# Changing a nanobody against ribosomal protein uL18

Target, large ribosomal subunit protein uL18 (possibly one domain of it): MITKVDRNAVRKKRHARIRKKIFGTTERPRLSVFRSNKHIYAQIIDDTKSATIVSASTLDKEFGLDSTNNIEAAKKVGELVAKRALEKGIKQVVFDRGGYLYHGRVKALADAAREAGLEF

Starting nanobody: QVQLVESGGGLVQAGGTLKLSCAASGSTSGILVEAWYRQAPGKQRELVASIDSEDDTEYADSVKGRFTISKDNAENTLYLRMNSLKPEDTAVYYCKALIRRGELLYSYWGQGTQVTVSS

Predicted complex (target, then binder):
């Protein structure tokens, strides 16, 4: 071996390989997104309590649009979940894009939530 | 409230087959979507496959044609049959259930099962 392995560096690499999950607290809960072929779902979650604080989806009566799987639908869900969060006094969140790329429906949801007043 | 337990992971040679199971227990009414995710070292967790209450399925492009999601509602068990496995499929596999209870949505996750595909 040309160079000796640093035990502290090995420990740091091993800890970096243990992925930190995006974590929402009571004061800054997690805005989580899931989308399917038919529907778009959003949750705001307090991970310290394993509890959903508010949610919104294209299945809500208040959703009100004919199409449930496009950019417009994602914007409406983002608006709804943000409105419901603000009504509960939640203004700051940590955004969890759910393993999706940040564009399209996911970005539209996030942008609409920000426009409605959520900070992240 | 809902517990999800994965099984069926392990070490398999490239080209091989595995079948993962996810047993759900507790208050399992109201399930909207069930899904498999995976997380490889150094990568973000990604959706692998999903199935909704009407049996509409969706697959990631990287697994389409090789993996099949299915469920057995009588046994409250979700399955992932993985054929033609590649080293790139090596990951921890998690099951997820999205459940509606009243006006709120809840996500439940299993603890994961390791799948390792050797070349």
């Amino acid at each position: 071996m040309i160079t000796k392995v640093d035990r502290n560096a090995v420990r740091k690499k091993r800890h970096a390989r243990i992925r930190k999950k995006i974590f929402g607290t009571t004061e800054r809960p997690r805005l989580s997104v899931f989308r399917s072929n038919k529907h778009i779902y959003a949750q705001i979650i307090d991970d310290t309590k394993s509890a959903t604080i508010v949610s919104a989806s294209t299945l809500d009566k208040e959703f009100g649009l004919d199409s449930t799987n496009n950019i417009e639908a994602a914007k409406k869900v983002g608006e709804l979940v943000a409105k419901r969060a603000l009504e509960k006094g939640i203004k700051q969140v940590v955004f969890d894009r759910g393993g999706y790329l940040y564009h399209g429906r996911v970005k539209a949801l996030a942008d609409a939530a920000r426009e409605a007043g959520l900070e992240f | 409230q809902v517990q999800l337990v994965e099984s069926g992971g392990g070490l398999v040679q490239a080209g091989g087959t595995l079948k993962l199971s996810c047993a759900a227990s507790g208050s399992t009414s109201g399930i909207l979507v069930e899904a498999w995710y995976r997380q490889a070292p150094g990568k973000q967790r990604e959706l692998v496959a999903s199935i909704d209450s009407e049996d509409d399925t969706e697959y990631a492009d990287s697994v389409k044609g090789r993996f099949t999601i299915s469920k057995d509602n009588a046994e409250n068990t979700l399955y992932l049959r993985m054929n033609s496995l590649k080293p790139e499929d090596t990951a921890v596999y998690y099951c997820k259930a999205l459940i509606r209870r009243g006006e709120l949505l809840y996500s439940y996750w299993g603890q994961g099962t390791q799948v390792t595909v050797s070349s």

The site is mainly a set of target strands, including F34, Y41, Q43 and the stretch from S50 to S57, with loop residues such as N37, K38 and L59 alongside. The nanobody's CDR1 lies against the target's F34, Y41 and L59, CDR2 meets N37 and K38, and CDR3 reaches Y41, Q43, T52, V54 and S55. Residues are numbered sequentially along each chain, not by an antibody scheme.

Every structure and outcome here comes from a prediction model, and no binding has been measured. Each round changes one binder residue in the baseline, the best design up to that point.

## Round 1: L104V

Does L104V raise, lower or preserve binding? It lowers predicted binding sharply, so L104 stays.

This CDR3 leucine rests against the target's V54. With valine, the model finds no reliable placement for the nanobody. Valine is shorter and branches next to the backbone, so it may fit poorly here despite being hydrophobic.

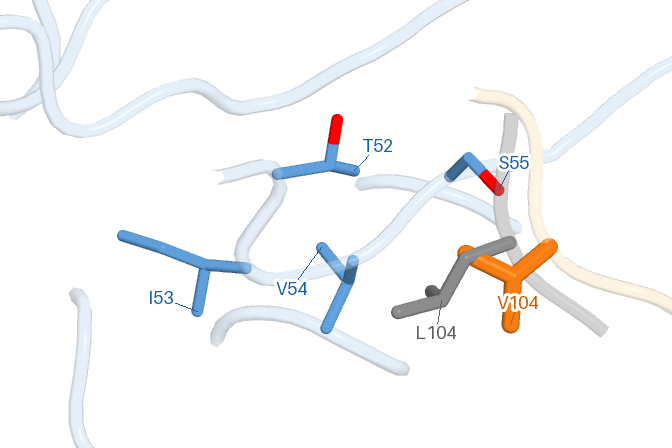
L104V near the target's T52, I53, V54 and S55, with the old side chain gray, the new one orange and target residues blue. Here and below, any dashes link polar atoms that lie close in one sampled model; the discussion ignores those that don't recur across predictions.

## Round 2: S53Y

Is S53Y likely to reinforce the interaction? Yes, it is likely reinforced, and Y53 joins the baseline.

The CDR2 serine has no consistent partner, whereas tyrosine grazes the target's H39, Y41 and L59. Elsewhere, binder E58 gains contact with target S36, and binder Q44 loses its hydrogen bond to target R97. The ring may help cover a partly hydrophobic patch, though its contacts are light.

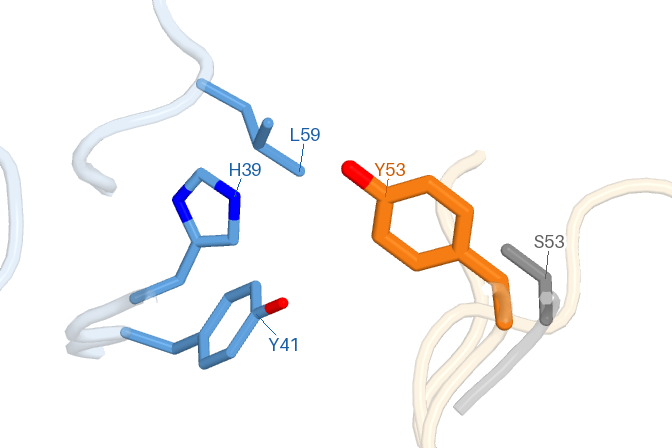
S53Y with the target's H39, Y41 and L59.

## Round 3: Y106W

Will the target be bound less tightly after Y106W? No, more tightly in the prediction, and W106 is carried forward.

In CDR3, tyrosine lies against the target's T52, while tryptophan lies against neighboring A51. The broader ring plausibly makes a good cover for alanine's small, nonpolar side chain.

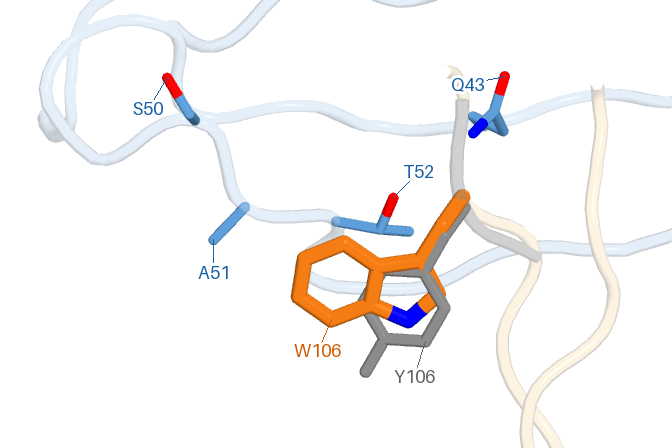
Y106W with the target's Q43, S50, A51 and T52.

## Round 4: L105V

Does L105V improve recognition of the target? No, predicted recognition worsens, and the baseline keeps L105.

This CDR3 residue forms backbone hydrogen bonds with the target's Q43, T52 and S55, and nestles against Y41, Q43 and S55. Valine keeps the bonds but, of that packing, retains only Q43. Binder L98 gains contact with target F34, and binder L104 with target T52, apparently without making up for leucine's lost reach.

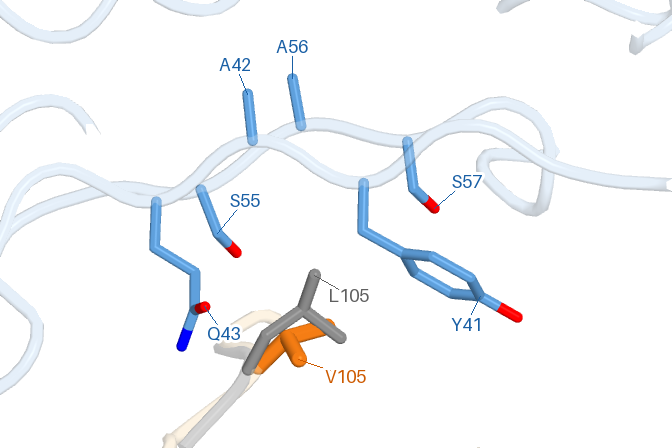
L105V among the target's Y41, A42, Q43, S55, A56 and S57.

## Round 5: L32H

Does L32H give better affinity than the baseline has? No, predicted affinity is far poorer, and the change is dropped.

L32 in CDR1 sits against the target's Y41 and L59. The histidine variant cannot be positioned with confidence. A flat, polar ring is probably a poor substitute for leucine between these hydrophobic partners.

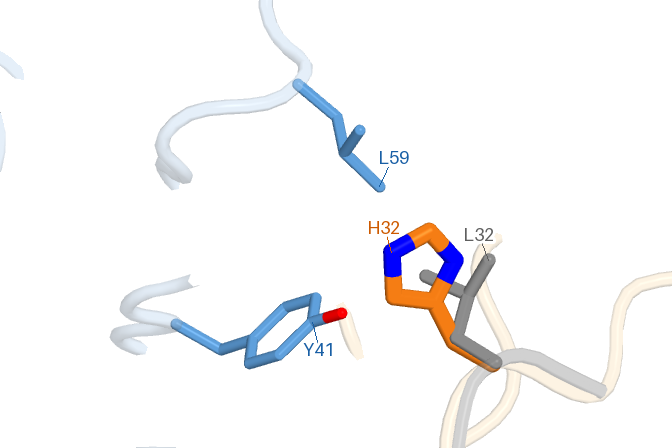
L32H laid onto the earlier design's pose, with the target's Y41 and L59.

## Round 6: L105S

Does L105S leave binding better or worse than the baseline's? Much worse, by prediction, so leucine remains.

Serine removes most of the side chain that meets the target's Y41, Q43 and S55, and no dependable complex emerges. Its backbone could in principle make the same hydrogen bonds. Together with the milder loss from valine, this suggests that the position also needs hydrophobic bulk.

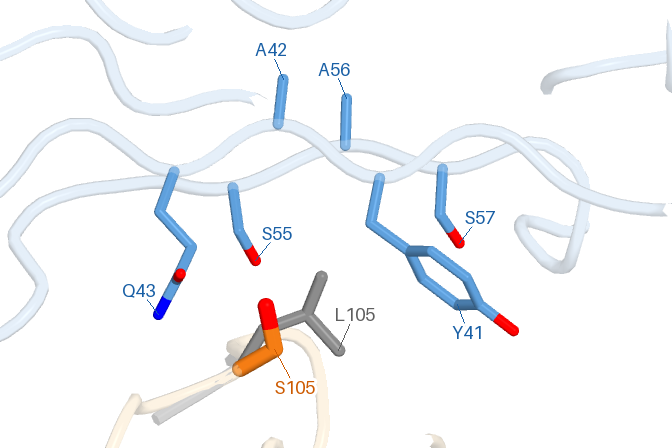
L105S laid onto the earlier design's pose, with the target's Y41, A42, Q43, S55, A56 and S57.

## Round 7: L104I

Does L104I raise, lower or preserve binding? It greatly lowers modelled binding, and the baseline stands.

Isoleucine contacts the target's T52 instead of leucine's partner, V54. It matches leucine in size but, like valine, branches next to the backbone. Both results suggest that shape matters at this position.

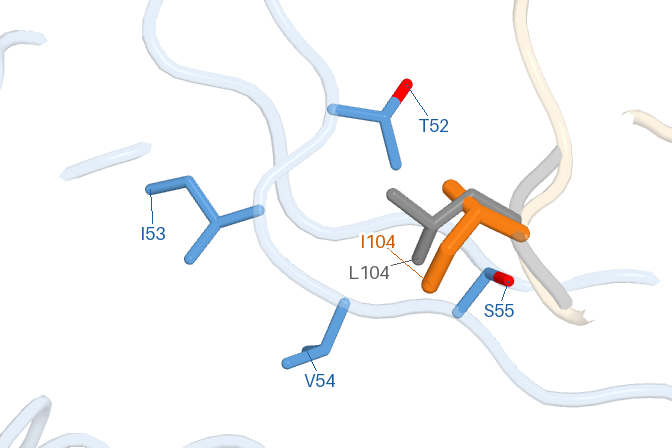
L104I with the target's T52, I53, V54 and S55.

## Round 8: Y53K

Is Y53K likely to reinforce the interaction? No, it is likely to undermine it severely, so Y53 is retained.

In the current baseline, Y53 leans on the target's L59. Lysine finds no lasting contact. A flexible, positively charged side chain may be unwelcome beside this hydrophobic residue, especially on a target rich in lysine and arginine.

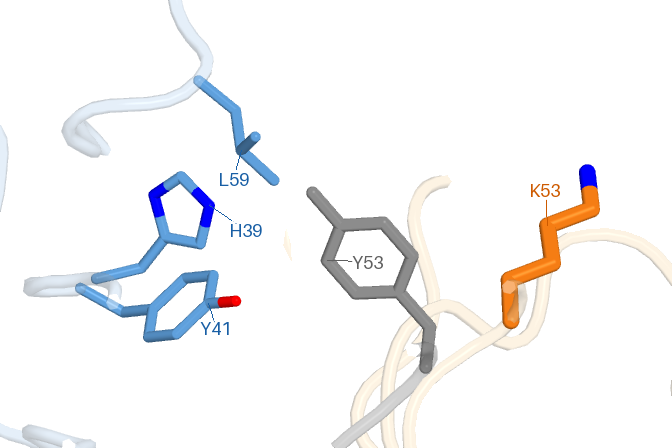
Y53K with the target's H39, Y41 and L59.

## Round 9: Y53N

Will the target be bound less tightly after Y53N? Yes, it is expected to be, and the change is set aside.

Asparagine also gives up the contact with target L59 and gains no regular partner. Small and polar, it resembles the original serine. Its neutrality may explain why it costs less than lysine.

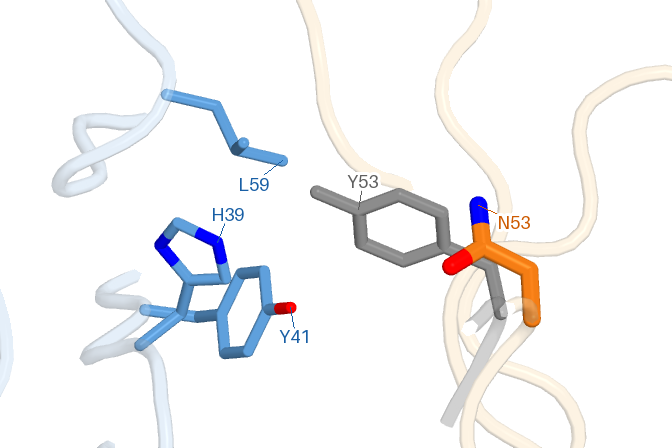
Y53N with the target's H39, Y41 and L59.

## Round 10: L32A

Does L32A improve recognition of the target? No, computed recognition becomes far worse, and L32 stays.

Alanine leaves only a methyl group where leucine meets the target's Y41 and L59, and the model cannot settle on a binding arrangement. With histidine also faring badly, this position appears to need both size and nonpolar character.

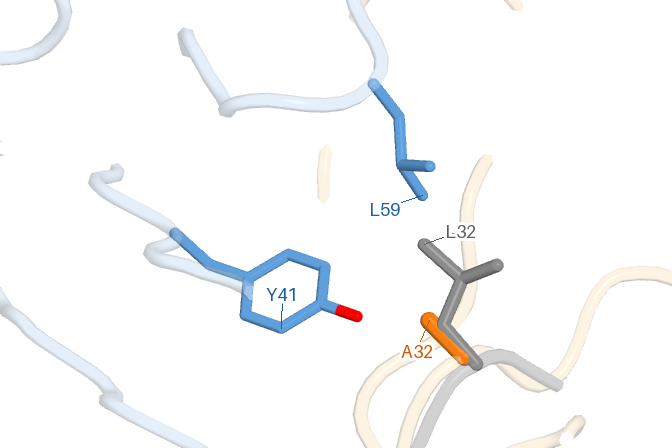
L32A laid onto the earlier design's pose, with the target's Y41 and L59.

## Round 11: E58Q

Does E58Q give better affinity than the baseline has? Yes, predicted affinity is better, and Q58 joins Y53 and W106 in the baseline.

By this stage, E58 in CDR2 forms a salt bridge with the target's R35. Glutamine instead hydrogen-bonds to the R35 backbone and rests against S36. Its amide can donate a hydrogen bond, which charged glutamate cannot, and that may be worth more here than the charge pair.

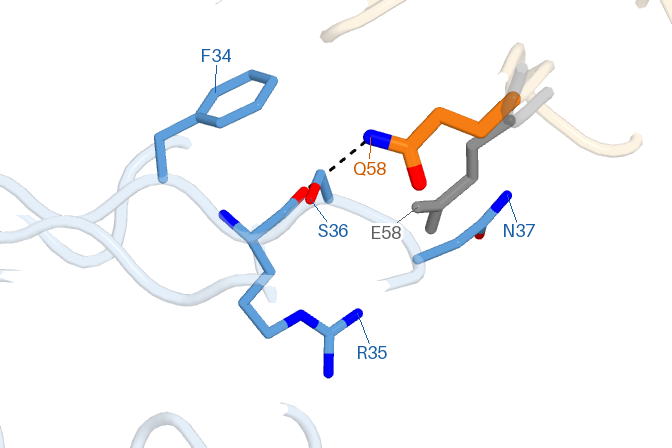
E58Q with the target's F34, R35, S36 and N37.

## Round 12: E103M

Does E103M leave binding better or worse than the baseline's? Neither: predicted binding looks about equal, so E103 is kept.

This CDR3 glutamate only brushes the target's S55, while methionine forms a backbone hydrogen bond with it. That bond needs no particular side chain and brings no clear gain, suggesting that the side chain here contributes little.

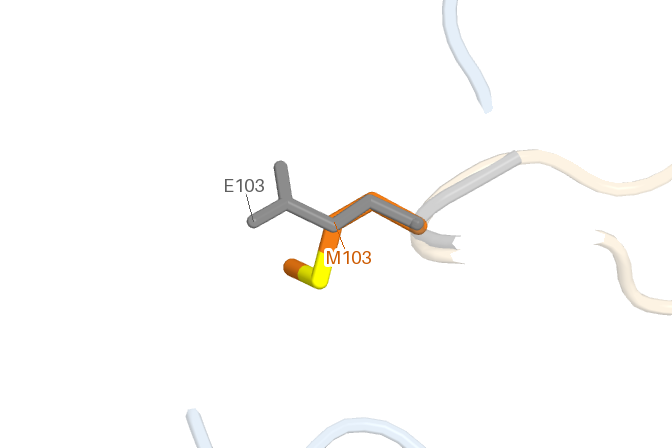
E103M, with no target residue close enough to be drawn.

## Round 13: L98V

Does L98V raise, lower or preserve binding? It lowers predicted binding steeply, and leucine is retained.

L98 in CDR3 presses against the target's Y41. With valine, the placement of the nanobody becomes uncertain. The shorter side chain probably falls short of a ring that binder L32, V33 and L105 also help enclose.

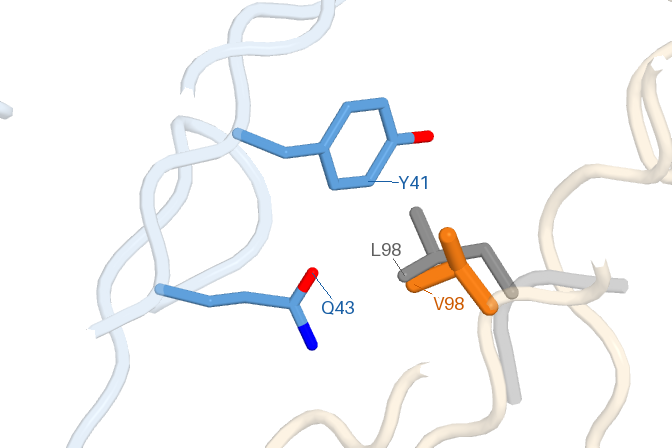
L98V with the target's Y41 and Q43.

## Round 14: T57Y

Is T57Y likely to reinforce the interaction? No, it is likely left much as it is, and T57 stays.

The CDR2 threonine has a backbone hydrogen bond with the target's N37, which tyrosine only skims. Meanwhile, binder D56 gains a hydrogen bond to the N37 backbone, and binder E54 loses its salt bridge with target K38. The gains and losses may roughly cancel.

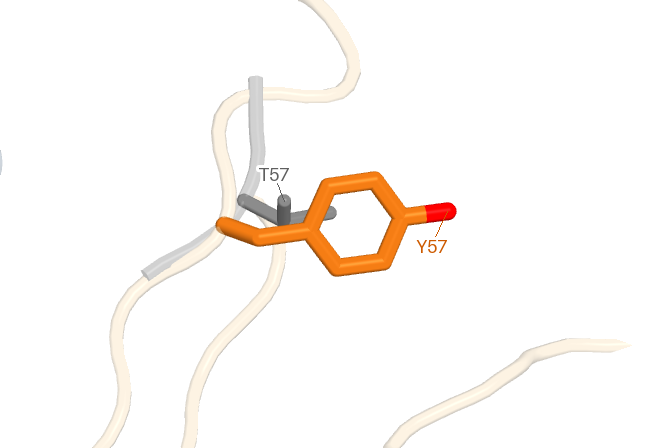
T57Y, with no target residue near enough to be drawn.

## Round 15: S50N

Will the target be bound less tightly after S50N? Yes, according to the model, so the binder keeps S50.

Both serine and asparagine at this CDR2 position touch the target's F34, but the surroundings shift. Binder L47 loses contact with F34, and the hydrogen bonds from binder D56 to target N37 and binder Q58 to the target R35 backbone disappear. D56 gains a salt bridge with target K38, and Q58 a contact with N37. The larger side chain may crowd its neighbors into a less favorable arrangement.

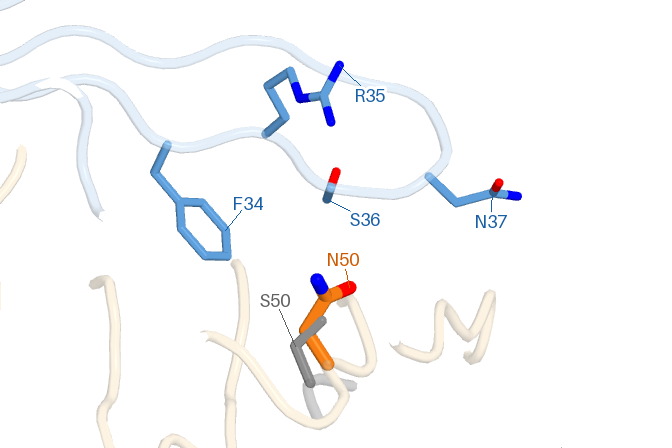
Binder change S50N with the target's F34, R35, S36 and N37.

## Round 16: S107A

Does S107A improve recognition of the target? No, predicted recognition worsens, and the change is not kept.

S107 in CDR3 hydrogen-bonds to the target's Q43, while alanine makes only glancing contact. The two differ by just a hydroxyl group, so the lost bond is the likely cause.

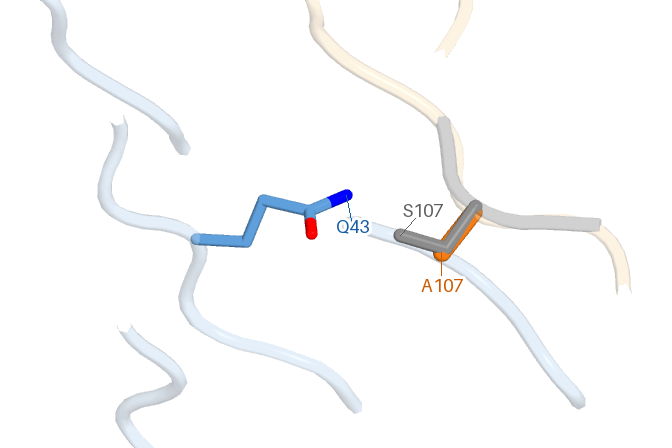
S107A with the target's Q43.

## Round 17: Y53H

Does Y53H give better affinity than the baseline has? No, predicted affinity is about equal, and Y53 remains.

Histidine loses tyrosine's contact with target L59 and has no stable partner, so the contacts do not explain the tie. Since serine, asparagine and lysine all fare worse than tyrosine, an aromatic ring may matter more than that particular contact.

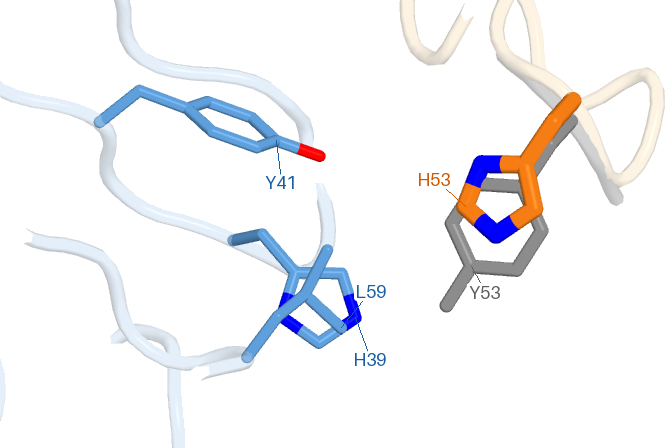
Y53H with the target's H39, Y41 and L59.

## Round 18: D56L

Does D56L leave binding better or worse than the baseline's? Neither: the two are predicted to bind about equally, so D56 stays.

The CDR2 aspartate touches the target's N37 and hydrogen-bonds to it. Leucine gives up the bond but lies against both N37 and K38, so the extra packing may offset the loss.

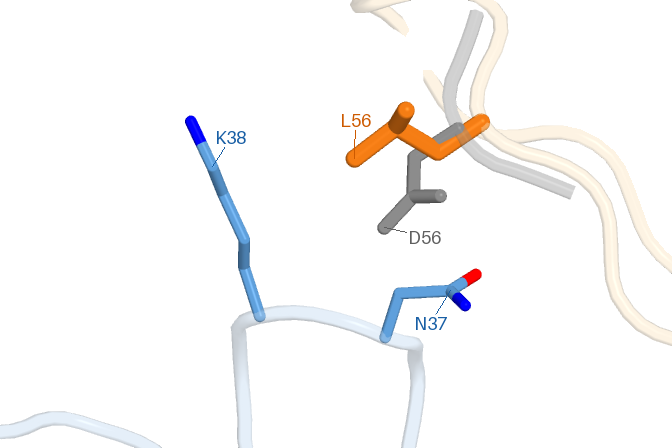
D56L with the target's N37 and K38.

## The resulting design

The best design carries S53Y/E58Q/Y106W. Its predicted binding is far better than the starting nanobody's, and its interface is modelled with confidence.

Final sequence: QVQLVESGGGLVQAGGTLKLSCAASGSTSGILVEAWYRQAPGKQRELVASIDYEDDTQYADSVKGRFTISKDNAENTLYLRMNSLKPEDTAVYYCKALIRRGELLWSYWGQGTQVTVSS

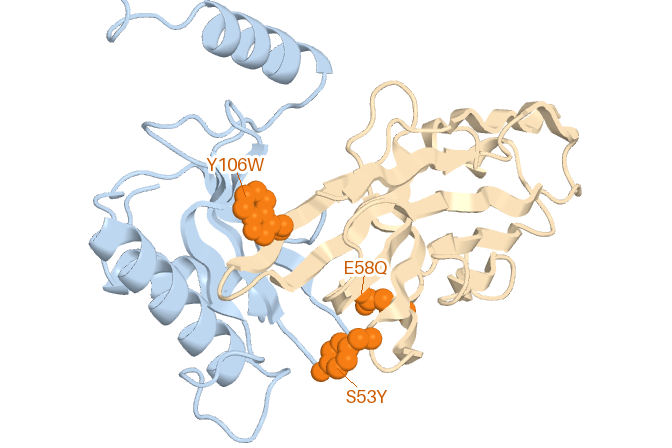
The whole final complex, with the target pale blue, the binder pale orange and the side chains that differ from the start as orange spheres.

## What this target wants from a binder

The predictions favor a closely fitted hydrophobic core: binder L32, L98 and L105 around the target's Y41, and binder L104 against V54. Leucine beats every alternative tried at these positions. Binder V33 and L47 also cover the target's F34, though neither is varied here.

Around that core, the model prefers tryptophan at binder position 106, against target A51, and an aromatic ring at 53, near target L59. It favors glutamine at 58 for the target's R35 backbone, serine at 107 for Q43, and the small serine at 50 beside F34. Binder positions 56, 57 and 103 each tolerate the one replacement tried, without clear gain.

The changes to avoid, on these predictions, are shortening the core leucines, making them polar, or branching them next to the backbone, along with lysine or a small polar residue at 53, asparagine at 50 and loss of the hydroxyl at 107.